A tyrosine, with its flat ring and hydroxyl tip, stands out on a strand of the target, a type II toxin-antitoxin system VapC family toxin from a Chloroflexota bacterium. The binder is a helical miniprotein of 65 residues. Nothing here comes from experiment: structures and effects on binding are all computed predictions.

Target sequence: MATSNSNGQDAKVFDFTSALPFTIYWDANFILNSVYERGRWHAECVAFGTRLDQSETISYVSTLALDEVWFSLLQLLIHDDYPDTSFWRIVNADSSVIKNYINRLEQITNDIYNNPRVRVISVGSRAPLRALKHMREFYLLPRDALHLATMRQRKIKHLVTTDADFLPATGISIYTCNPKLFKR

Starting binder: MDPRRRFEILEEIDEALERIDLDLMSEALLDEFFATKERFARGDDSAYARLVALLREMVEISRRQ

Structure prediction before any mutation:
């Protein structure tokens, strides 16, 4: 078990200095850490993203990941501006507050669409049926199961994430900077 | 082939795949298509004709639904 977790059926885990694959799928938390300066893994994810941009690796981002990034970043930015009030209380009191952040979300989204090494892809109308099988087999939460279903449809076998929830997924390899994913 | 033209072709293929229901394709067809796509992307220009043929087959399967 030199390169995998304790059960031998888990995903293989690589650090951000490892040899790069031909294709790689981006989890939302990788994107979020790359764009949110206060993110726990910001420096590491920015450095890996730069390494990918300077390589021949083709990166894939789903529309599901974009939705996750937008929602999470809104929560983080609103919390930064209103640290004593919950996100839902702020937005429910005045939904127009969202427009103060839309330019930031647009810039991040445009940077992804304009990156020549990155392809934005759809989830697909039948991905939920495949995702339910992944939830049953790997006990993934629905969003993670949809990511797995999406990347497998395109035969993408490498995932960049800081999330340990993907470790049970056999047949994929994970690139990460989170030391908890390397525990035996 | 010119690397910029190869890149443009791969971009067009990825865009075309967004309009194709890949769930209608057999596993064997998907395996061959993506393996052929990878060969082309890595500089094997002899894979291009097969890649186009496989893509046209996938488009036709998708249109029959």
């Amino acid at each position: 078990m030199a390169t995998s977790n304790s059960n031998g059926q888990d995903a293989k885990v690589f650090d951000f200095t490892s040899a790069l694959p031909f294709t790689i799928y981006w989890d939302a938390n990788f994107i979020l850490n790359s764009v949110y300066e206060r993110g726990r893994w910001h420096a590491e994810c920015v450095a890996f993203g730069t390494r990918l941009d300077q390589s021949e690796t083709i990166s894939y981002v789903s529309t599901l990941a974009l939705d996750e990034v937008w929602f999470s970043l809104l929560q983080l930015l609103i919390h930064d501006d209103y640290p004593d009030t919950s996100f839902w209380r702020i937005v429910n009191a005045d939904s127009s507050v969202i427009k103060n952040y839309i330019n930031r979300l647009e810039q991040i989204t445009n940077d992804i669409y304009n990156n020549p090494r990155v392809r934005v892809i759809s989830v697909g109308s039948r991905a939920p049926l495949r995702a339910l099988k992944h939830m049953r087999e790997f006990y993934l939460l629905p969003r993670d199961a949809l990511h797995l279903a999406t990347m497998r449809q395109r035969k993408i076998k490498h995932l960049v994430t800081t999330d340990a929830d993907f470790l049970p997924a056999t047949g994929i390899s994970i690139y990460t900077c989170n030391p908890k994913l390397f525990k035996r | 082939m010119d690397p910029r033209r190869r890149f443009e072709i791969l971009e067009e293929i990825d865009e075309a795949l967004e309009r194709i229901d890949l769930d209608l394709m057999s596993e064997a067809l998907l395996d061959e298509f993506f393996a052929t796509k990878e060969r082309f992307a890595r500089g094997d220009d002899s894979a291009y004709a097969r890649l186009v043929a496989l893509l046209r087959e996938m488009v036709e399967i998708s249109r029959r639904q």

Each candidate makes one replacement in the parent, the best design so far, and is compared with it. The first parent is the starting binder, which cannot be placed reliably on the target.

What verdict would you give F34→V, in the binder's second helix, for binding the target?

Prediction: Unfavourable; binding goes down. A broad aromatic ring gives way to a short, branched side chain that suits helices less well. Neither version docks convincingly, so no particular contact can be blamed.

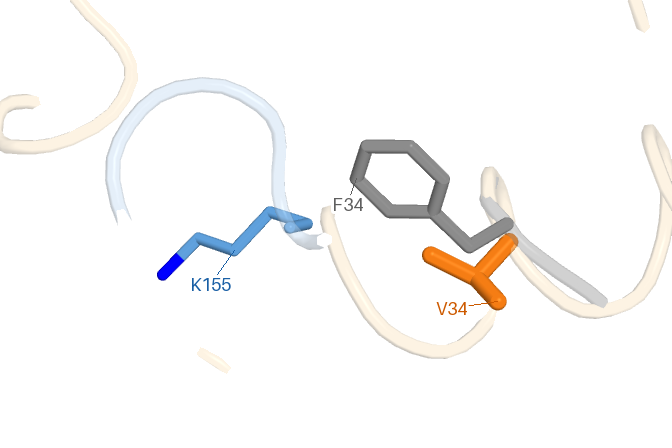
F34→V near target K155, with the old binder laid onto the new pose; the old side chain is gray, the new one orange and target residues blue. The close-ups each come from a single predicted structure, whose polar contacts are dashed; the text follows the consensus of the predictions, so the two can differ.

Does L17→Q, in the first helix, strengthen the binder's hold on the target?

Prediction: No, binding gets weaker. Polar glutamine may serve the binder's helix packing less well than oily leucine, but with both placements uncertain, that is a guess.

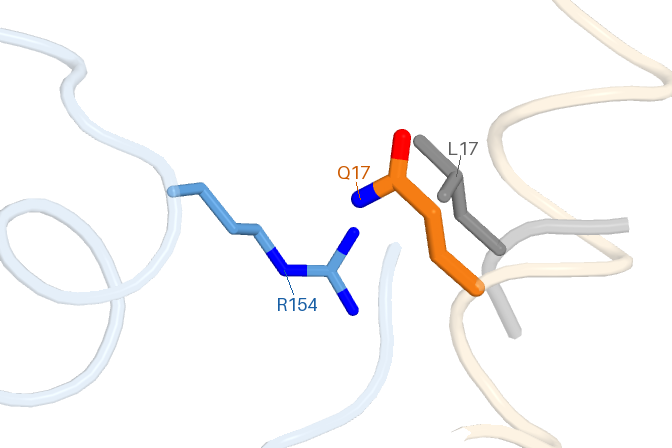
L17→Q, shown with target R154.

In which direction does D14→G, also in the first helix, push binding?

Prediction: Downward. Glycine removes a negative charge and tends to loosen a helix. Either could matter, and there is no trustworthy pose to tell them apart.

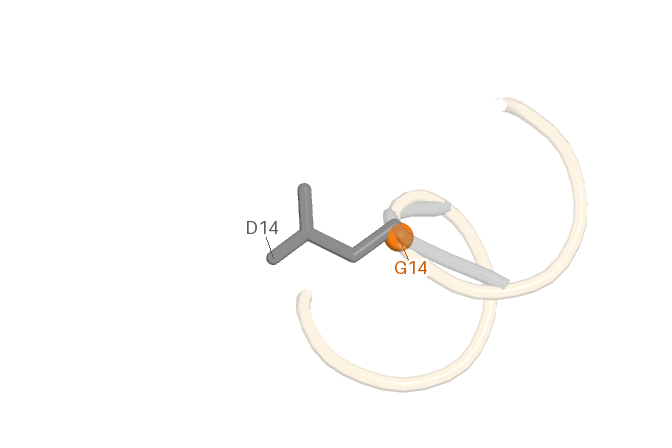
D14→G, with the old binder laid onto the new pose and no target residue close enough to draw.

What is the net effect on binding when the parent takes K37→R in its second helix?

Prediction: Essentially no net effect. One long, positive side chain stands in for another, and the binder's position remains unresolved. The parent keeps its lysine.

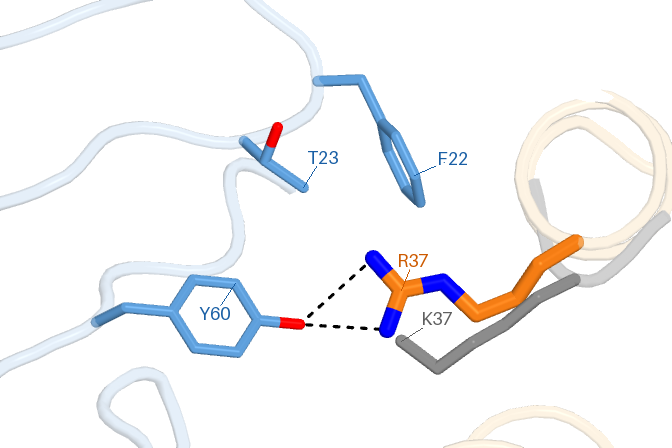
K37→R, shown with target F22, T23 and Y60.

Does F34→Q reduce how well the binder holds onto the target?

Prediction: Yes, the hold is reduced. Again there are no dependable contacts to read. Since polar glutamine and nonpolar valine both fall short, the ring's size or shape may be what counts.

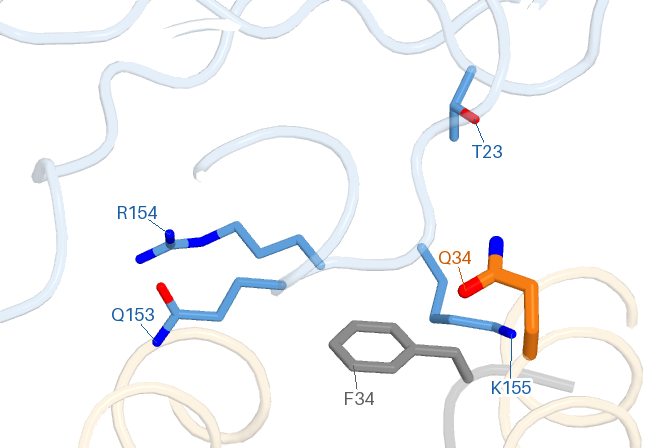
F34→Q, shown with target T23, Q153, R154 and K155.

How would you judge E11→Q, in the first helix?

Prediction: Neutral; binding is about flat. This candidate does settle into a credible pose, with Q11 resting against target R119. Yet removing the charge while keeping the length brings no clear advantage, and the replacement is not carried forward.

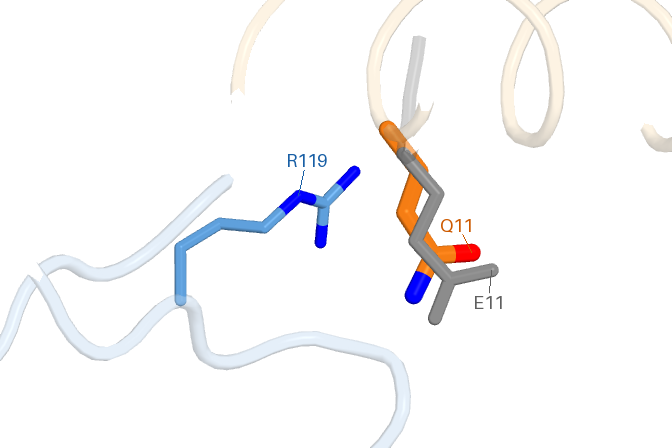
E11→Q, shown with target R119.

Does D31→A, in the second helix, tighten the binder's grip?

Prediction: No, binding weakens. An acid may be useful against a target surface rich in arginine and lysine, although neither parent nor candidate is placed firmly enough to show a partner.

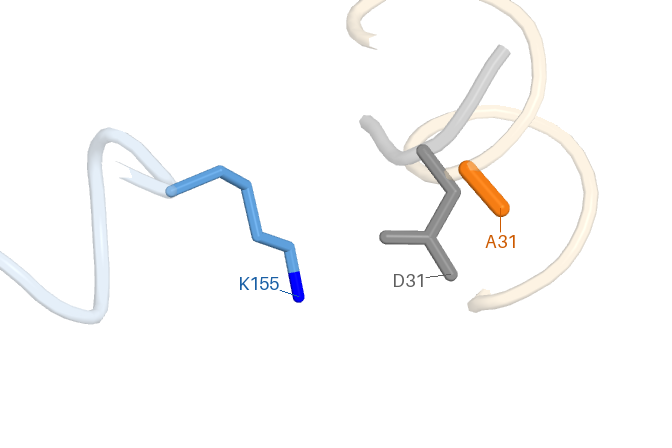
D31→A, shown with target K155.

Which way does P3→R, near the start of the first helix, move binding?

Prediction: Upward. The proline version has no reliable placement, whereas this candidate does. R3 lies against E56, in a target loop, and forms a salt bridge with it, a pairing of opposite charges. That pairing plausibly anchors the end of the helix, though losing proline may also contribute. This candidate becomes the parent.

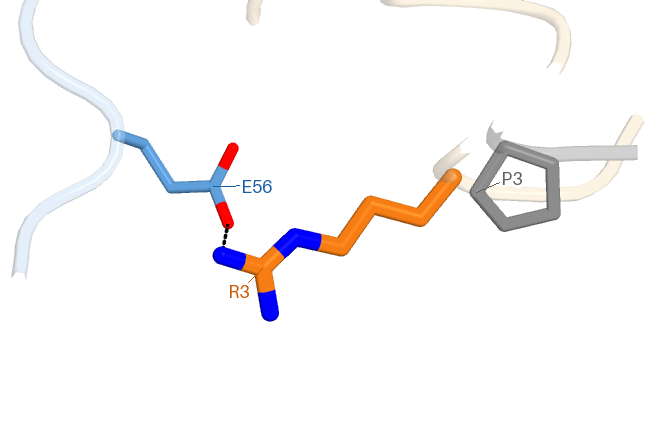
P3→R, shown with target E56.

What does F7→H, one turn further along that helix, do to binding overall?

Prediction: Little or nothing. The parent's F7 presses against target P116, R117 and R119. Histidine instead makes hydrogen bonds to the backbone of P116 and to R117. The new polar bonds seem to offset the lost packing, and the parent stays as it is.

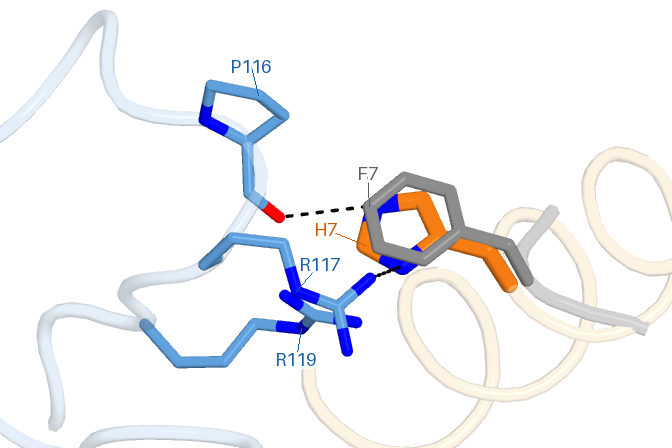
F7→H, shown with target P116, R117 and R119.

Does L30→K, in the second helix, loosen the binder's hold?

Prediction: Yes, the hold is greatly reduced. L30 only grazes target Q153 and K155, yet with lysine the pose becomes unreliable. Such light contact hardly explains so large a loss. Perhaps the leucine supports the binder's own fold, or this spot tolerates charge poorly.

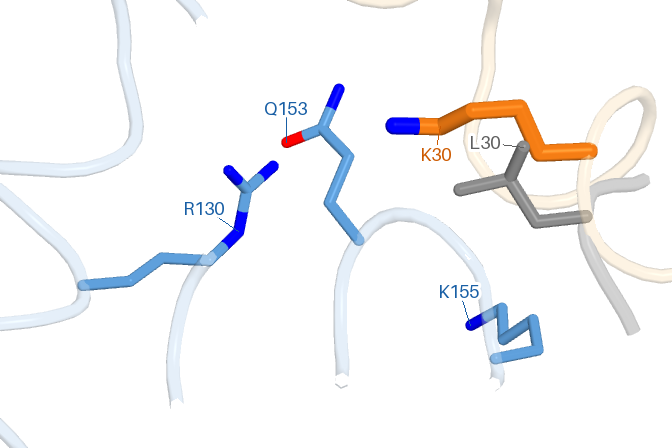
L30→K, shown with target R130, Q153 and K155.

What is your verdict on E18→A, in the first helix?

Prediction: Unfavourable; binding drops. E18 lies against target I121, hydrogen bonds to both the backbone and side chain of S122, and forms a salt bridge with R154. Alanine has neither the reach nor the carboxylate for those bonds, which likely explains why the candidate no longer docks convincingly.

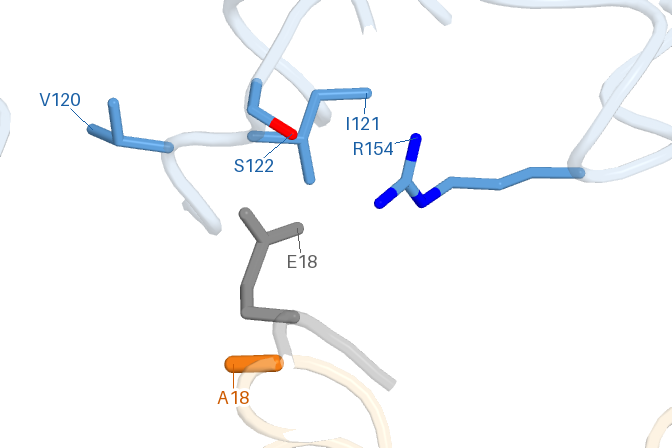
E18→A, shown with target V120, I121, S122 and R154.

Does D14→A give the binder a stronger hold?

Prediction: No, binding gets much weaker. In the parent, D14 leans on the target's tyrosine, Y60, hydrogen bonds to it and pairs with the charge of R119. With alanine, no dependable pose remains. Alanine favours helices and glycine does not, yet both lose here, which points to the missing carboxylate as the cause.

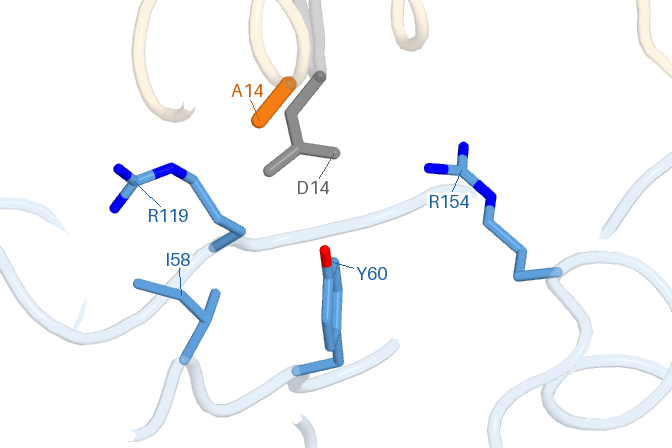
D14→A, shown with target I58, Y60, R119 and R154.

Where does E38→S, in the second helix, send binding?

Prediction: Downward. E38 rests against F22, in a target loop, and the serine candidate cannot be placed with confidence. The parent shows no salt bridge here, so glutamate may be valuable for its length, or for being kinder to a helix than serine.

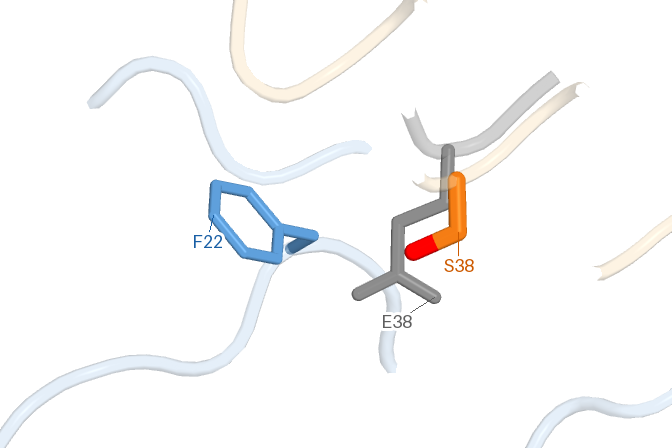
E38→S, shown with target F22.

What is the net effect of giving the parent L30→E?

Prediction: A large net loss in binding. The leucine's slight contact with target Q153 and K155 gives way to an uncertain pose, even though glutamate might seem a good match for K155. With both charges faring badly, the likelier need at position 30 is a nonpolar side chain.

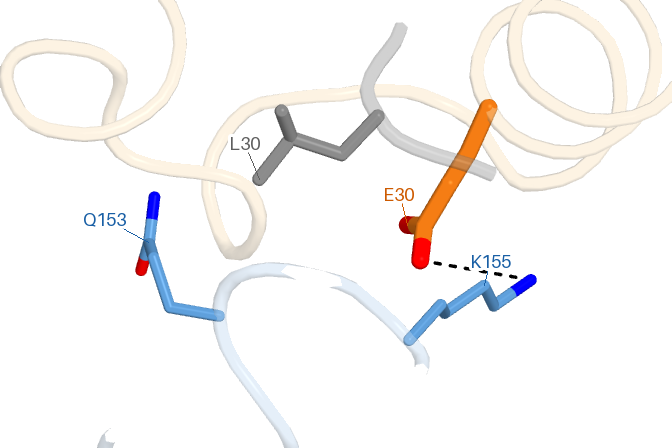
L30→E, shown with target Q153 and K155.

Is the binder's hold reduced by F34→K?

Prediction: Yes, and sharply. In this parent, F34 lies against target R154 and K155, whose long side chains offer a good surface for an aromatic ring. Lysine leaves the binder without a reliable position. Losing the ring is the likely common thread with valine and glutamine, and a positive charge beside these basic residues may add to the cost.

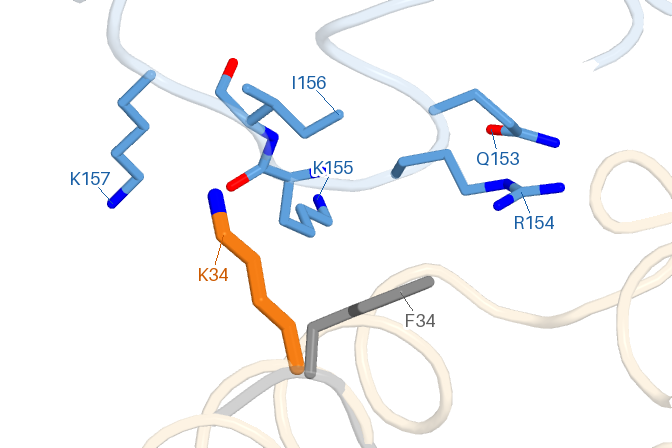
F34→K, with the candidate laid onto the earlier design's pose, shown with target Q153, R154, K155, I156 and K157.

What verdict does E11→A earn?

Prediction: Favourable; binding goes up. E11 sits against target R119 without forming a salt bridge. Alanine only brushes R119, while the binder's neighbouring L10 gains contact with target I58. Since glutamine made little difference in the earlier parent, the benefit probably comes from smaller size, letting the helix settle closer, more than from losing the charge. This candidate, carrying R3 and A11, becomes the parent.

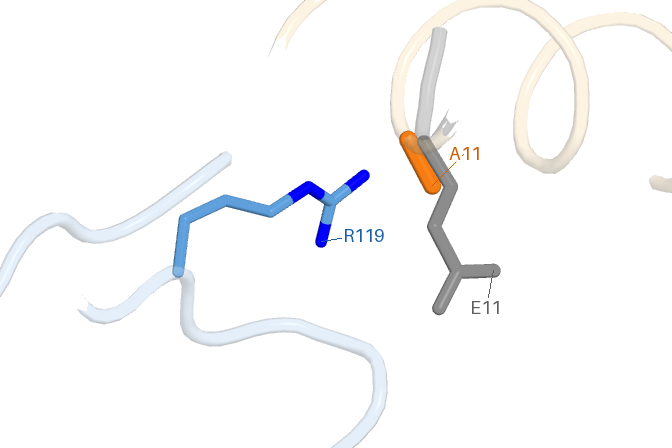
E11→A, shown with target R119.

Does A41→H, in the second helix, strengthen binding?

Prediction: Yes, it strengthens binding greatly. A41 touches only target F22. Histidine keeps that contact, reaches I58 and hydrogen bonds to the backbone of E56. Its ring, able both to pack and to form polar bonds, appears well suited to this mixed patch.

The first helix adjusts too. Binder R3 gains a hydrogen bond to the backbone of target S55, though it also comes near the like charge of R117, and binder F7 trades contact with P116 for contact with E56. The gain may owe something to these shifts. H41 joins R3 and A11 in the new parent.

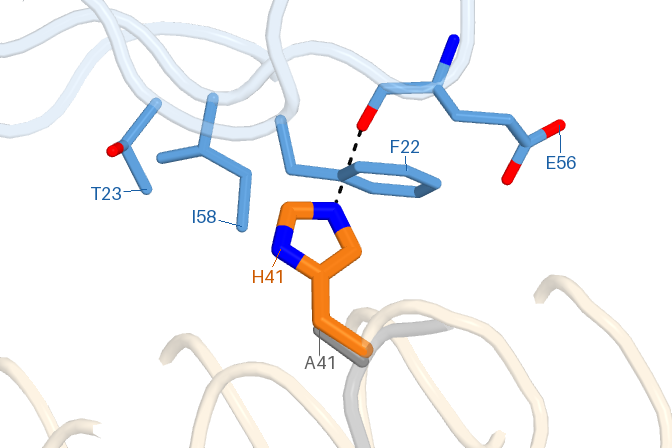
A41→H, shown with target F22, T23, E56 and I58.

In which direction does F34→L push binding?

Prediction: Steeply downward. Leucine keeps the contact with target K155 but loses the one with R154, and far along the interface binder R3 loses its hydrogen bond to the backbone of S55. Even a sizeable nonpolar side chain seems unable to cover what the flat ring covers, in keeping with the other replacements at this position. The parent keeps F34.

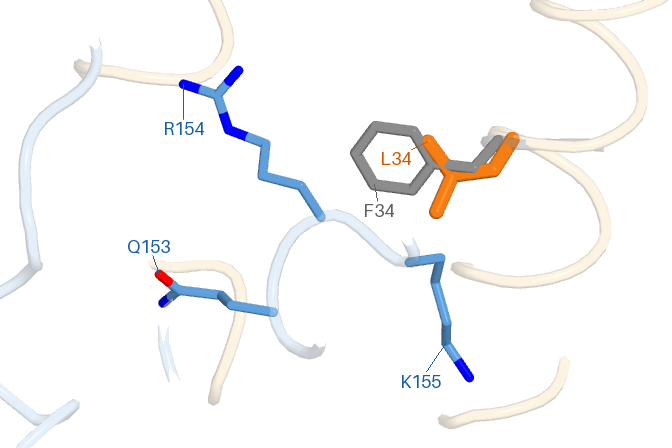
F34→L, shown with target Q153, R154 and K155.

The best design overall therefore carries P3→R, E11→A and A41→H. It is predicted to bind far better than the starting binder, and its modelled interface is a confident one.

Final binder: MDRRRRFEILAEIDEALERIDLDLMSEALLDEFFATKERFHRGDDSAYARLVALLREMVEISRRQ

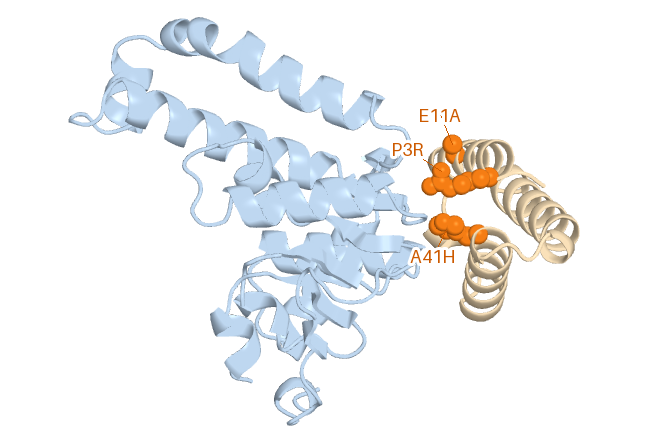
The whole final complex, with the target pale blue, the binder pale orange and the side chains that differ from the start as orange spheres.

What does this target want from a binder? Along the first helix, the predictions favour arginine at position 3 to pair with target E56, and acids at 14 and 18: aspartate for Y60 and R119, glutamate for S122 and R154. They favour a small side chain at 11, which seems to let binder L10 reach target I58. Position 7 is more forgiving, with phenylalanine and histidine doing about equally well.

Along the second helix, they favour phenylalanine at 34 against target R154 and K155, and histidine at 41 against F22, I58 and the backbone of E56. Aspartate at 31 is worth keeping, and it pairs with target K155 in the final model. So are leucine at 17 and 30 and glutamate at 38, though the contacts explain these less well. Binder K37 hydrogen bonds to target Y60, and arginine there makes little difference in the starting design.

Other contacts in the final model are untested by replacement. Binder L22 rests on target Q153, D23 lies against R126 and pairs with R130, E27 pairs with K155, and R42 leans on F22.

The predictions argue against trimming the acids at 14, 18, 31 or 38, putting either charge at 30, making 17 polar, or giving up the aromatic ring at 34. They favour a binder that meets this largely basic surface with well-placed acids, offers a positive charge to E56, and lays rings against the target's nonpolar patch and long basic side chains.